Shaping a nanobody against a Fis family regulator

The target is a Fis family transcriptional regulator from an unclassified Chloroflexota bacterium, or possibly one domain of it. The site combines largely hydrophobic and aromatic helical surfaces with loops that carry several charged side chains.

Target sequence: MASQYGYPRSFAAARHEDTVDLTRLFEQASQGDHEAFGMLVGEHLARLDTAARLILRDPELARDAVQEATLRAWKNLRGLRDPDRLGAWLHRLTVNACLDIARKRRGRTFEVELTPFHDAPVSDPTSRVADTLYVERMLAAVDPAQRAVVVLHYYLDLTLPETAATLGIPVGTAKSRLNRALAAMRISVADENELPVPATATERFA

Starting nanobody: QVQLVESGGGLVQAEGSLRLSCLVSGDISRALEIGWYRQAPGKQREFVARINLFGTINYADSVRGRFTISKDNSKKTLYLQMGSLQPEDTAVYYCRLLNFGAYWGQGTQVTVSS

Co-folded model of the target and the binder:
């Protein structure tokens, strides 16, 4: 009845094809179509990079983690049974790559850790810079394994059982790790409670 | 994609009270921060009140003691109870959620007449 060519193709139809394209792209990529795979992963790259940066706090290492996750995804795409879970699956691969990198760095850093630290740059008191510093202070207070639990649960909106499954740990371990991370993060931002708005900055320029 | 919708604004006499609500399409119990900002005509948007992930509440000095922020996670709603309102509180009030990115509502107008 409806033929494959009975539908007039207008440029407005491109918006209606997005859902069909994702299903078709998944099928094509699963059959080895490199371009289809690139288009599927491309939809997620910004979010994958963000998750990796939140966990590793190093843009070069985050890029390495995303590249490794992408390679693992290409090799194993046929194992993903539900294409609607592609995003979650890519994030799981990325988090696991982050933890592999962090584990390697911890061993080497322990052997050569003698360099001084220096603080983050001075903040802009009025805008998105203040938000960025707030989030960064919380994440700096915890280690990569703790950051992974925080990112999976709060950024990627996974339940604790889903977070635990992604990390390959017991649910009780994920819960205790999250609780320790939250306690450390709370301490790291305690001084902001007395600086609700950089009261000085807002009043001075208003 | 998180959507925030403010309501409860309006015209009120000085010394009056209003309660603002912000309905959020997503789970607010996991927000790193959720709060209220306001923008008076010709002025920059300014902080009013916030609740962070740990339940800690902060207020701008200009509203401390007069405004109360609260939330109901099960209703996905943030509130601002405003008391002892003054003409200087006249502004568009915005709900904001911070969670590795900021989301804003479209605002609700509060006008305090003398």
């Amino acid at each position: 009845m409806a033929s494959q060519y009975g539908y007039p193709r207008s440029f407005a139809a491109a918006r209606h094809e997005d859902t069909v394209d994702l299903t078709r792209l998944f099928e094509q990529a699963s059959q080895g179509d490199h371009e289809a795979f690139g288009m599927l992963v491309g939809e997620h790259l910004a979010r994958l990079d963000t998750a990796a940066r939140l966990i590793l706090r190093d843009p070069e290492l985050a890029r390495d983690a995303v590249q490794e996750a992408t390679l693992r995804a290409w090799k194993n795409l046929r194992g993903l049974r539900d294409p609607d879970r592609l995003g979650a699956w890519l994030h799981r691969l990325t988090v696991n790559a982050c933890l592999d990198i962090a584990r390697k760095r911890r061993g080497r850093t322990f052997e050569v850790e003698l360099t001084p630290f220096h603080d983050a740059p001075v903040s802009d008191p009025t805008s998105r810079v203040a938000d960025t510093l707030y989030v960064e202070r919380m994440l700096a207070a915890v280690d990569p394994a703790q950051r992974a639990v925080v990112v999976l649960h709060y950024y990627l909106d996974l339940t604790l059982p889903e977070t635990a499954a992604t990390l390959g740990i017991p649910v009780g371990t994920a819960k205790s790790r999250l609780n320790r991370a939250l306690a450390a993060m709370r301490i790291s931002v305690a001084d902001e409670n007395e600086l609700p708005v950089p009261a000085t900055a807002t009043e001075r320029f208003a | 994609q998180v959507q925030l919708v403010e309501s409860g604004g309006g015209l009120v006499q000085a010394e009056g009270s209003l309660r603002l609500s912000c309905l959020v399409s997503g789970d607010i119990s996991r927000a790193l921060e959720i709060g209220w900002y306001r923008q008076a005509p010709g002025k920059q948007r300014e902080f009013v009140a916030r609740i962070n992930l740990f339940g800690t509440i902060n207020y701008a000095d200009s509203v401390r003691g007069r405004f109360t922020i609260s939330k109901d996670n099960s209703k996905k709603t943030l509130y601002l109870q405003m008391g002892s309102l003054q003409p200087e509180d006249t502004a568009v009030y915005y709900c904001r959620l911070l969670n590795f990115g900021a989301y804003w509502g479209q605002g609700t107008q509060v006008t305090v007449s003398s």

Numbering runs sequentially along each chain, not by an antibody scheme, and CDR1 to CDR3 are the nanobody's binding loops. All structures and binding changes here are computed, not measured in the lab. Each round makes substitutions in the current lead, the best nanobody so far.

1. Problem: What comes of methionine in place of Glu33 in CDR1, with valine for Arg50 and tyrosine for Leu53 in CDR2? Solution: Predicted binding is greatly reduced, so the starting design stays. Glu33 lies near the like-charged target Asp131, Leu53 rests against target Tyr154, and Arg50 has no consistent partner. The variant cannot be placed reliably, leaving the cause open.

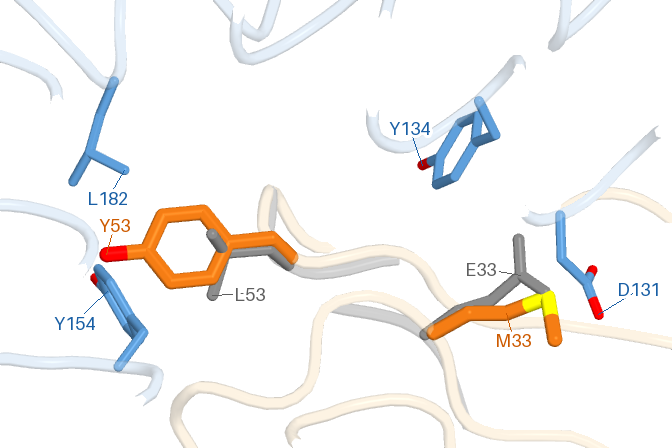
Tyrosine for Leu53 and methionine for Glu33, overlaid on the earlier pose, with old side chains gray, new ones orange, and target Asp131, Tyr134 and Tyr154 blue. Here and below, any dashes link polar atoms that lie close in one sampled model; the description keeps to bonds found in a majority of the models.

2. Problem: What about isoleucine in place of Leu32 in CDR1 and phenylalanine in place of Arg50? Solution: Predicted binding is essentially unchanged, and neither is kept. Isoleucine meets target Met138 just as its isomer leucine does, while Phe50 only grazes target Glu192 and Asn193.

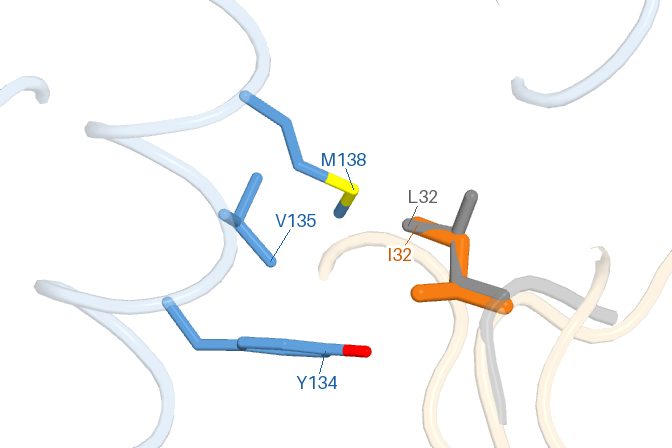
Isoleucine for Leu32, with target Tyr134, Val135 and Met138.

3. Problem: How does the nanobody fare with tyrosine in place of Phe54 in CDR2, plus methionine for Leu98 and aspartate for Phe100 in CDR3? Solution: It is predicted to bind far more weakly. In the current lead, Phe54 lies against target Leu182, Met185, Arg186 and Val189, and Leu98 against target Asp131. Phe100 nestles among target Leu54, Val135, Leu139, Tyr154 and Tyr155. Burying a charge there is probably costly, though no dependable pose confirms it.

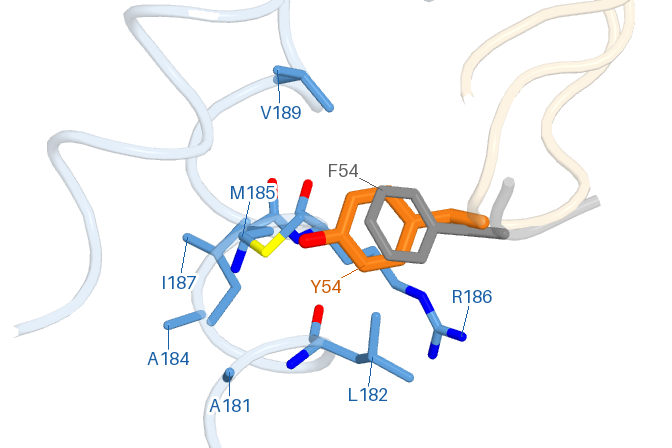
Tyrosine for Phe54, overlaid on the earlier pose, with target Leu182, Met185, Arg186 and Val189.

4. Problem: What follows from lysine in place of Arg30 in CDR1 and alanine in place of Asn58 in CDR2? Solution: The modelled interaction gets stronger, and this becomes the current lead. Like arginine, Lys30 touches target Tyr154 and forms a salt bridge with target Asp157, but its backbone hydrogen-bond partner is now target His153, which it also leans on. Ala58 gives up a hydrogen bond to the backbone of target Asn193. The pose shifts, and either substitution could be responsible.

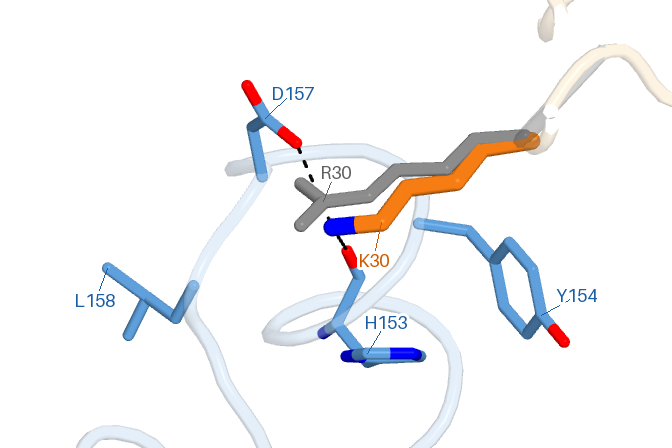
Lysine for Arg30, with the old binder overlaid on the new pose beside target His153, Tyr154 and Asp157.

5. Problem: What do tyrosine in place of Glu33 and asparagine in place of CDR2's Thr56 do? Solution: They are predicted to weaken binding. In the current lead, Glu33 hydrogen-bonds to target Tyr134, whereas Tyr33 meets target Leu195 instead. Asn56 loses threonine's contact with target Asn193 and Glu194. These losses may outweigh a new hydrogen bond from the nanobody's Arg50 to the target backbone.

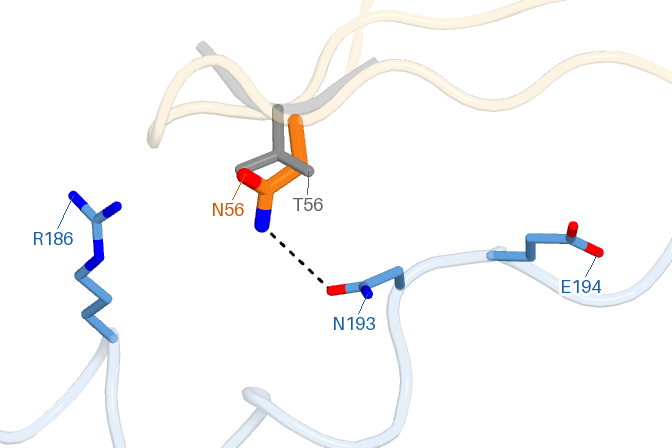
Asparagine for Thr56, with target Arg186, Asn193 and Glu194.

6. Problem: What happens with arginine in place of Lys30, tyrosine for Phe54 and arginine for Phe100? Solution: The variant is expected to be a much weaker binder. Its position on the target is uncertain, but charged arginine plausibly suits the hydrophobic patch around target Leu54 and Val135 no better than aspartate does.

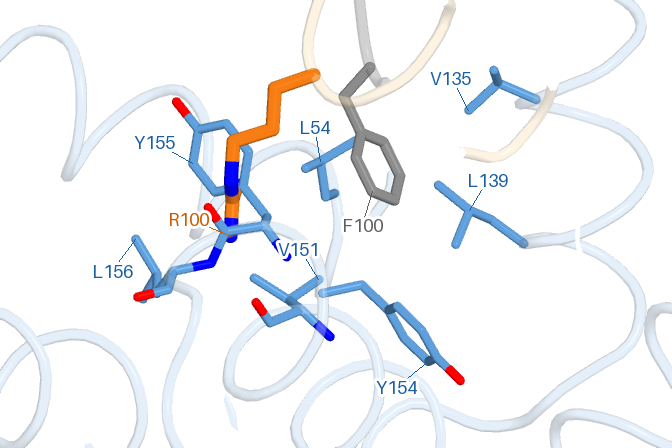
Arginine for Phe100, overlaid on the earlier pose, with target Leu54, Val135, Tyr154 and Tyr155.

7. Problem: What about tyrosine in place of Phe54, tryptophan for CDR2's Tyr59 and leucine for CDR3's Ala102? Solution: Predicted binding falls sharply, and no trustworthy pose emerges. Tyr59 and Ala102 make little or no target contact, so suspicion falls on Tyr54, whose hydroxyl may be unwelcome beside target Met138, Leu182 and Met185.

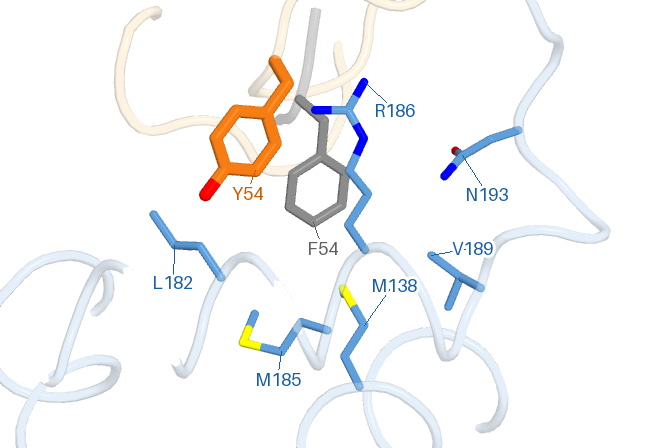
Tyrosine for Phe54, overlaid on the earlier pose, with target Met138, Leu182, Met185 and Arg186.

8. Problem: What is the effect of glutamine in place of Glu33, aspartate for CDR2's Gly55 and arginine for CDR3's Gly101? Solution: Predicted binding is improved, and all three join the current lead. Gln33 stays against target Tyr134 without the hydrogen bond, while Asp55 and Arg101 find no lasting partner. The gain may be indirect: in the shifted pose, the nanobody's Arg50 forms a salt bridge with target Glu192, and its Phe54 reaches target Val189.

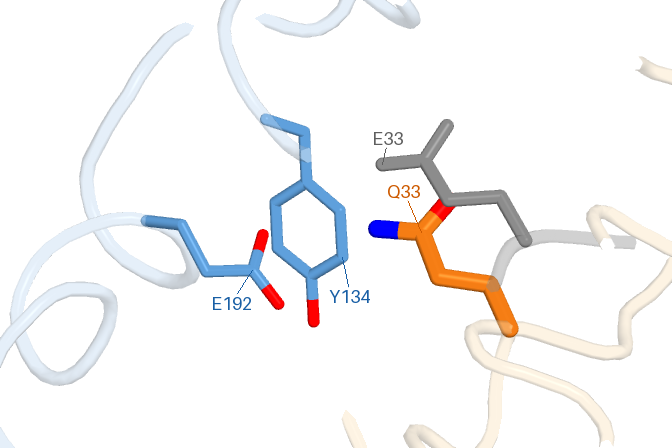
Glutamine for Glu33, with target Tyr134 and Glu192.

9. Problem: How does CDR2 respond to aspartate in place of Asn52 and isoleucine in place of Thr56? Solution: The modelled interaction gets weaker. Asn52 brushes target Glu192, so an acid here may repel it, and the nanobody's Arg50 does lose its salt bridge to that residue. Framework Phe47 also leaves target Val197. Neither side chain at position 56 holds a contact.

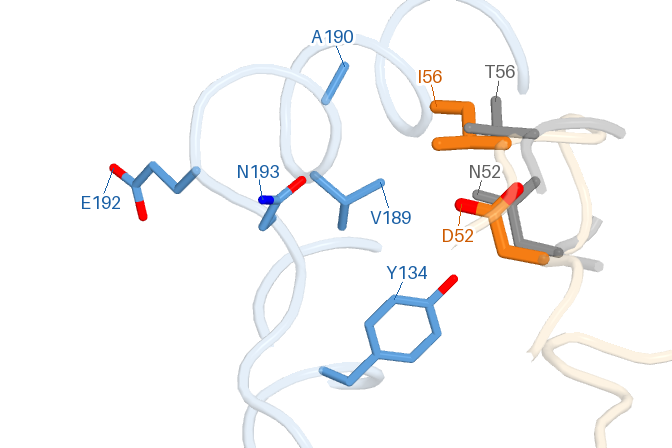
Aspartate for Asn52 and isoleucine for Thr56, with target Tyr134, Glu192 and Asn193.

10. Problem: What comes of phenylalanine in place of both Leu32 and Gln33, with tyrosine for Ala102? Solution: This design is predicted to bind much more weakly. Each ring adds contact: Phe32 with target Val135 and Tyr154, Phe33 with target Leu195, and Tyr102 with target Asp131. However, the nanobody shifts, losing its Arg50 salt bridge and some packing by Phe54 and Leu98. The combined bulk may unseat it.

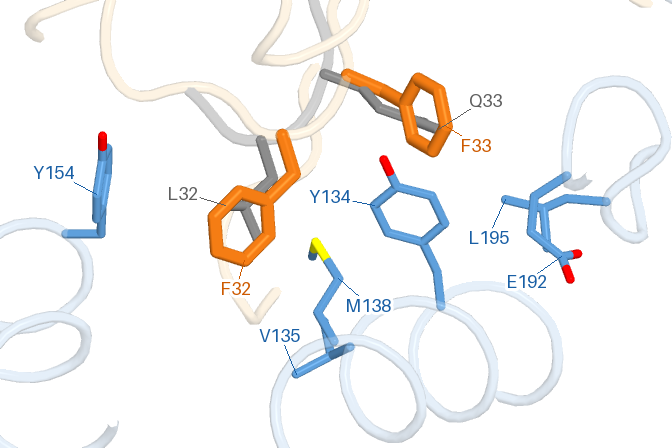
Phenylalanine for Leu32 and Gln33, with target Tyr134, Val135, Met138, Tyr154 and Leu195.

11. Problem: What do lysine in place of Phe54 and glycine in place of Ala58 do? Solution: Predicted binding is reduced. The nanobody adopts a different pose, with Lys54 retaining only target Arg186 among the ring's partners and Gly58 losing a faint contact. Leaving target Leu182, Met185 and Val189 is the likely cost.

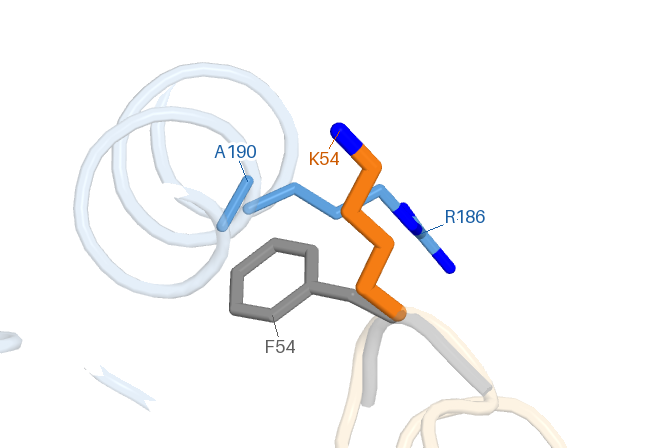
Lysine for Phe54, with the old binder overlaid on the new pose beside target Arg186 and Ala190.

12. Problem: What about tyrosine in place of CDR1's Asp27, threonine for Phe54 and arginine for Thr56? Solution: A far weaker binder is expected, with no reliable placement. Removing Asp27 could ease repulsion from target Asp157, but small, polar threonine probably cannot cover the helical surface that Phe54 occupies.

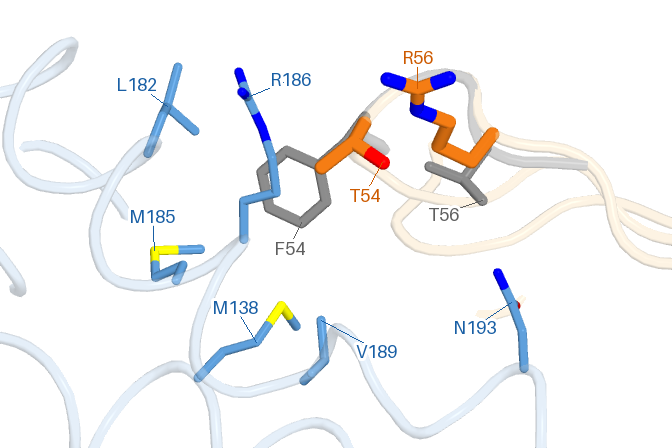
Threonine for Phe54 and arginine for Thr56, overlaid on the earlier pose, with target Leu182, Met185, Arg186 and Val189.

13. Problem: What does phenylalanine in place of Leu32 do alone? Solution: It is predicted to strengthen binding and enters the current lead. The ring keeps leucine's contact with target Met138 and extends to target Val135 and Tyr154, apparently outweighing a hydrogen bond and some packing lost elsewhere. Round 10's decline therefore seems to depend on Phe33, Tyr102 or their combination with this ring.

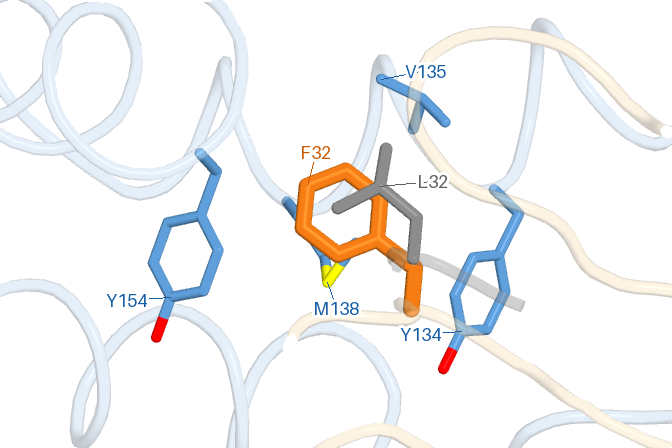
Phenylalanine for Leu32, with target Val135, Met138 and Tyr154.

14. Problem: What follows from asparagine in place of Lys30, aspartate for Phe32 and valine for Phe100? Solution: The modelled interaction gets far weaker, and the pose is unresolved. The substitutions remove the charge paired with target Asp157 and both rings beside target Val135 and Tyr154. Any of these could matter.

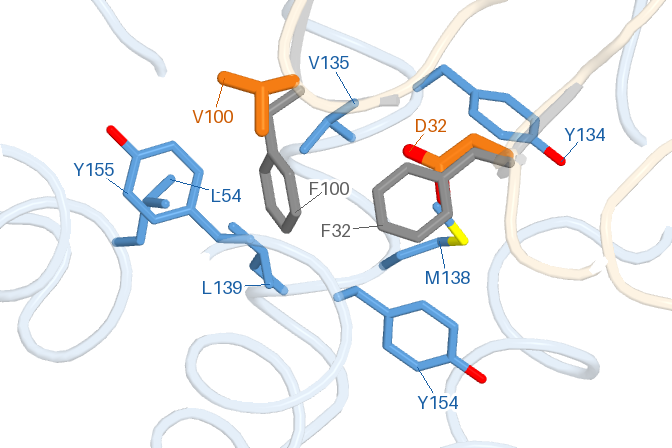
Valine for Phe100 and aspartate for Phe32, overlaid on the earlier pose, with target Leu54, Val135, Met138 and Tyr154.

15. Problem: What happens with arginine in place of Lys30, serine for Thr56 and aspartate for Ala102? Solution: Predicted binding is greatly reduced. Arg30 keeps target Tyr154 but loses target His153 and Asp157, while Ser56 and Asp102 have no stable partners. The nanobody's Arg50 and Asn52 also lose their bonds to target Glu192. Arg30 does pair with target Asp157 in the starting design, so the shifted pose may matter more than arginine itself.

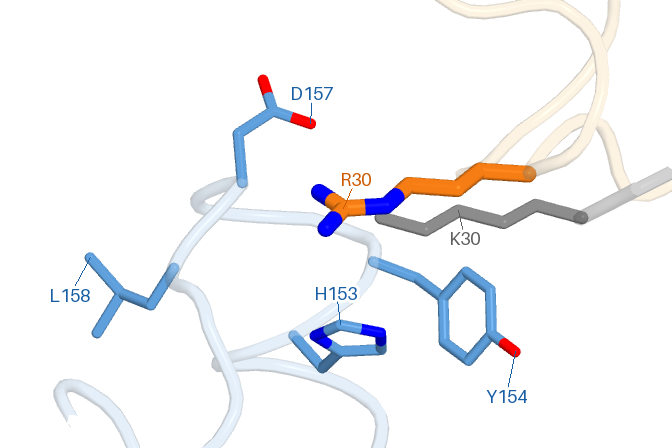
Arginine for Lys30, with target His153, Tyr154 and Asp157.

The best design comes from round 13 and carries Lys30, Phe32, Gln33, Asp55, Ala58 and Arg101. It is predicted to bind far more tightly than the start, with a confidently modelled interface.

Final nanobody: QVQLVESGGGLVQAEGSLRLSCLVSGDISKAFQIGWYRQAPGKQREFVARINLFDTIAYADSVRGRFTISKDNSKKTLYLQMGSLQPEDTAVYYCRLLNFRAYWGQGTQVTVSS

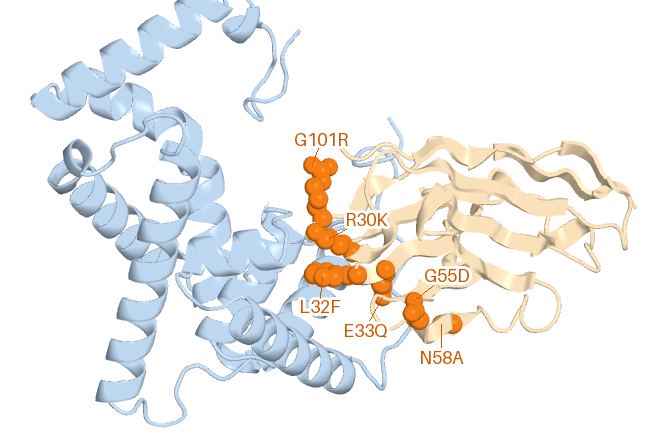
The final complex, with the target pale blue, the nanobody pale orange and side chains that differ from the start as orange spheres.

What does this target want? The predictions favor phenylalanine at nanobody positions 32, 54 and 100. Phe32 and Phe100 share the surface around target Val135 and Tyr154, while Phe54 covers target Met138, Leu182, Met185 and Arg186. Only Phe32 is tested alone, but every variant replacing either of the others is predicted to bind more weakly.

Around this core, the predictions favor Lys30 opposite target Asp157, Arg50 and neutral Asn52 opposite target Glu192, Gln33 and Leu98 against target Tyr134, and Leu53 against target Tyr154. Framework Arg45, Tyr94 and Trp104 meet target Phe205, though their importance is untested. Judging from combined substitutions, the predictions disfavor charged or smaller replacements for the three rings, even tyrosine at 54, an aromatic at 33 and an acid at 52.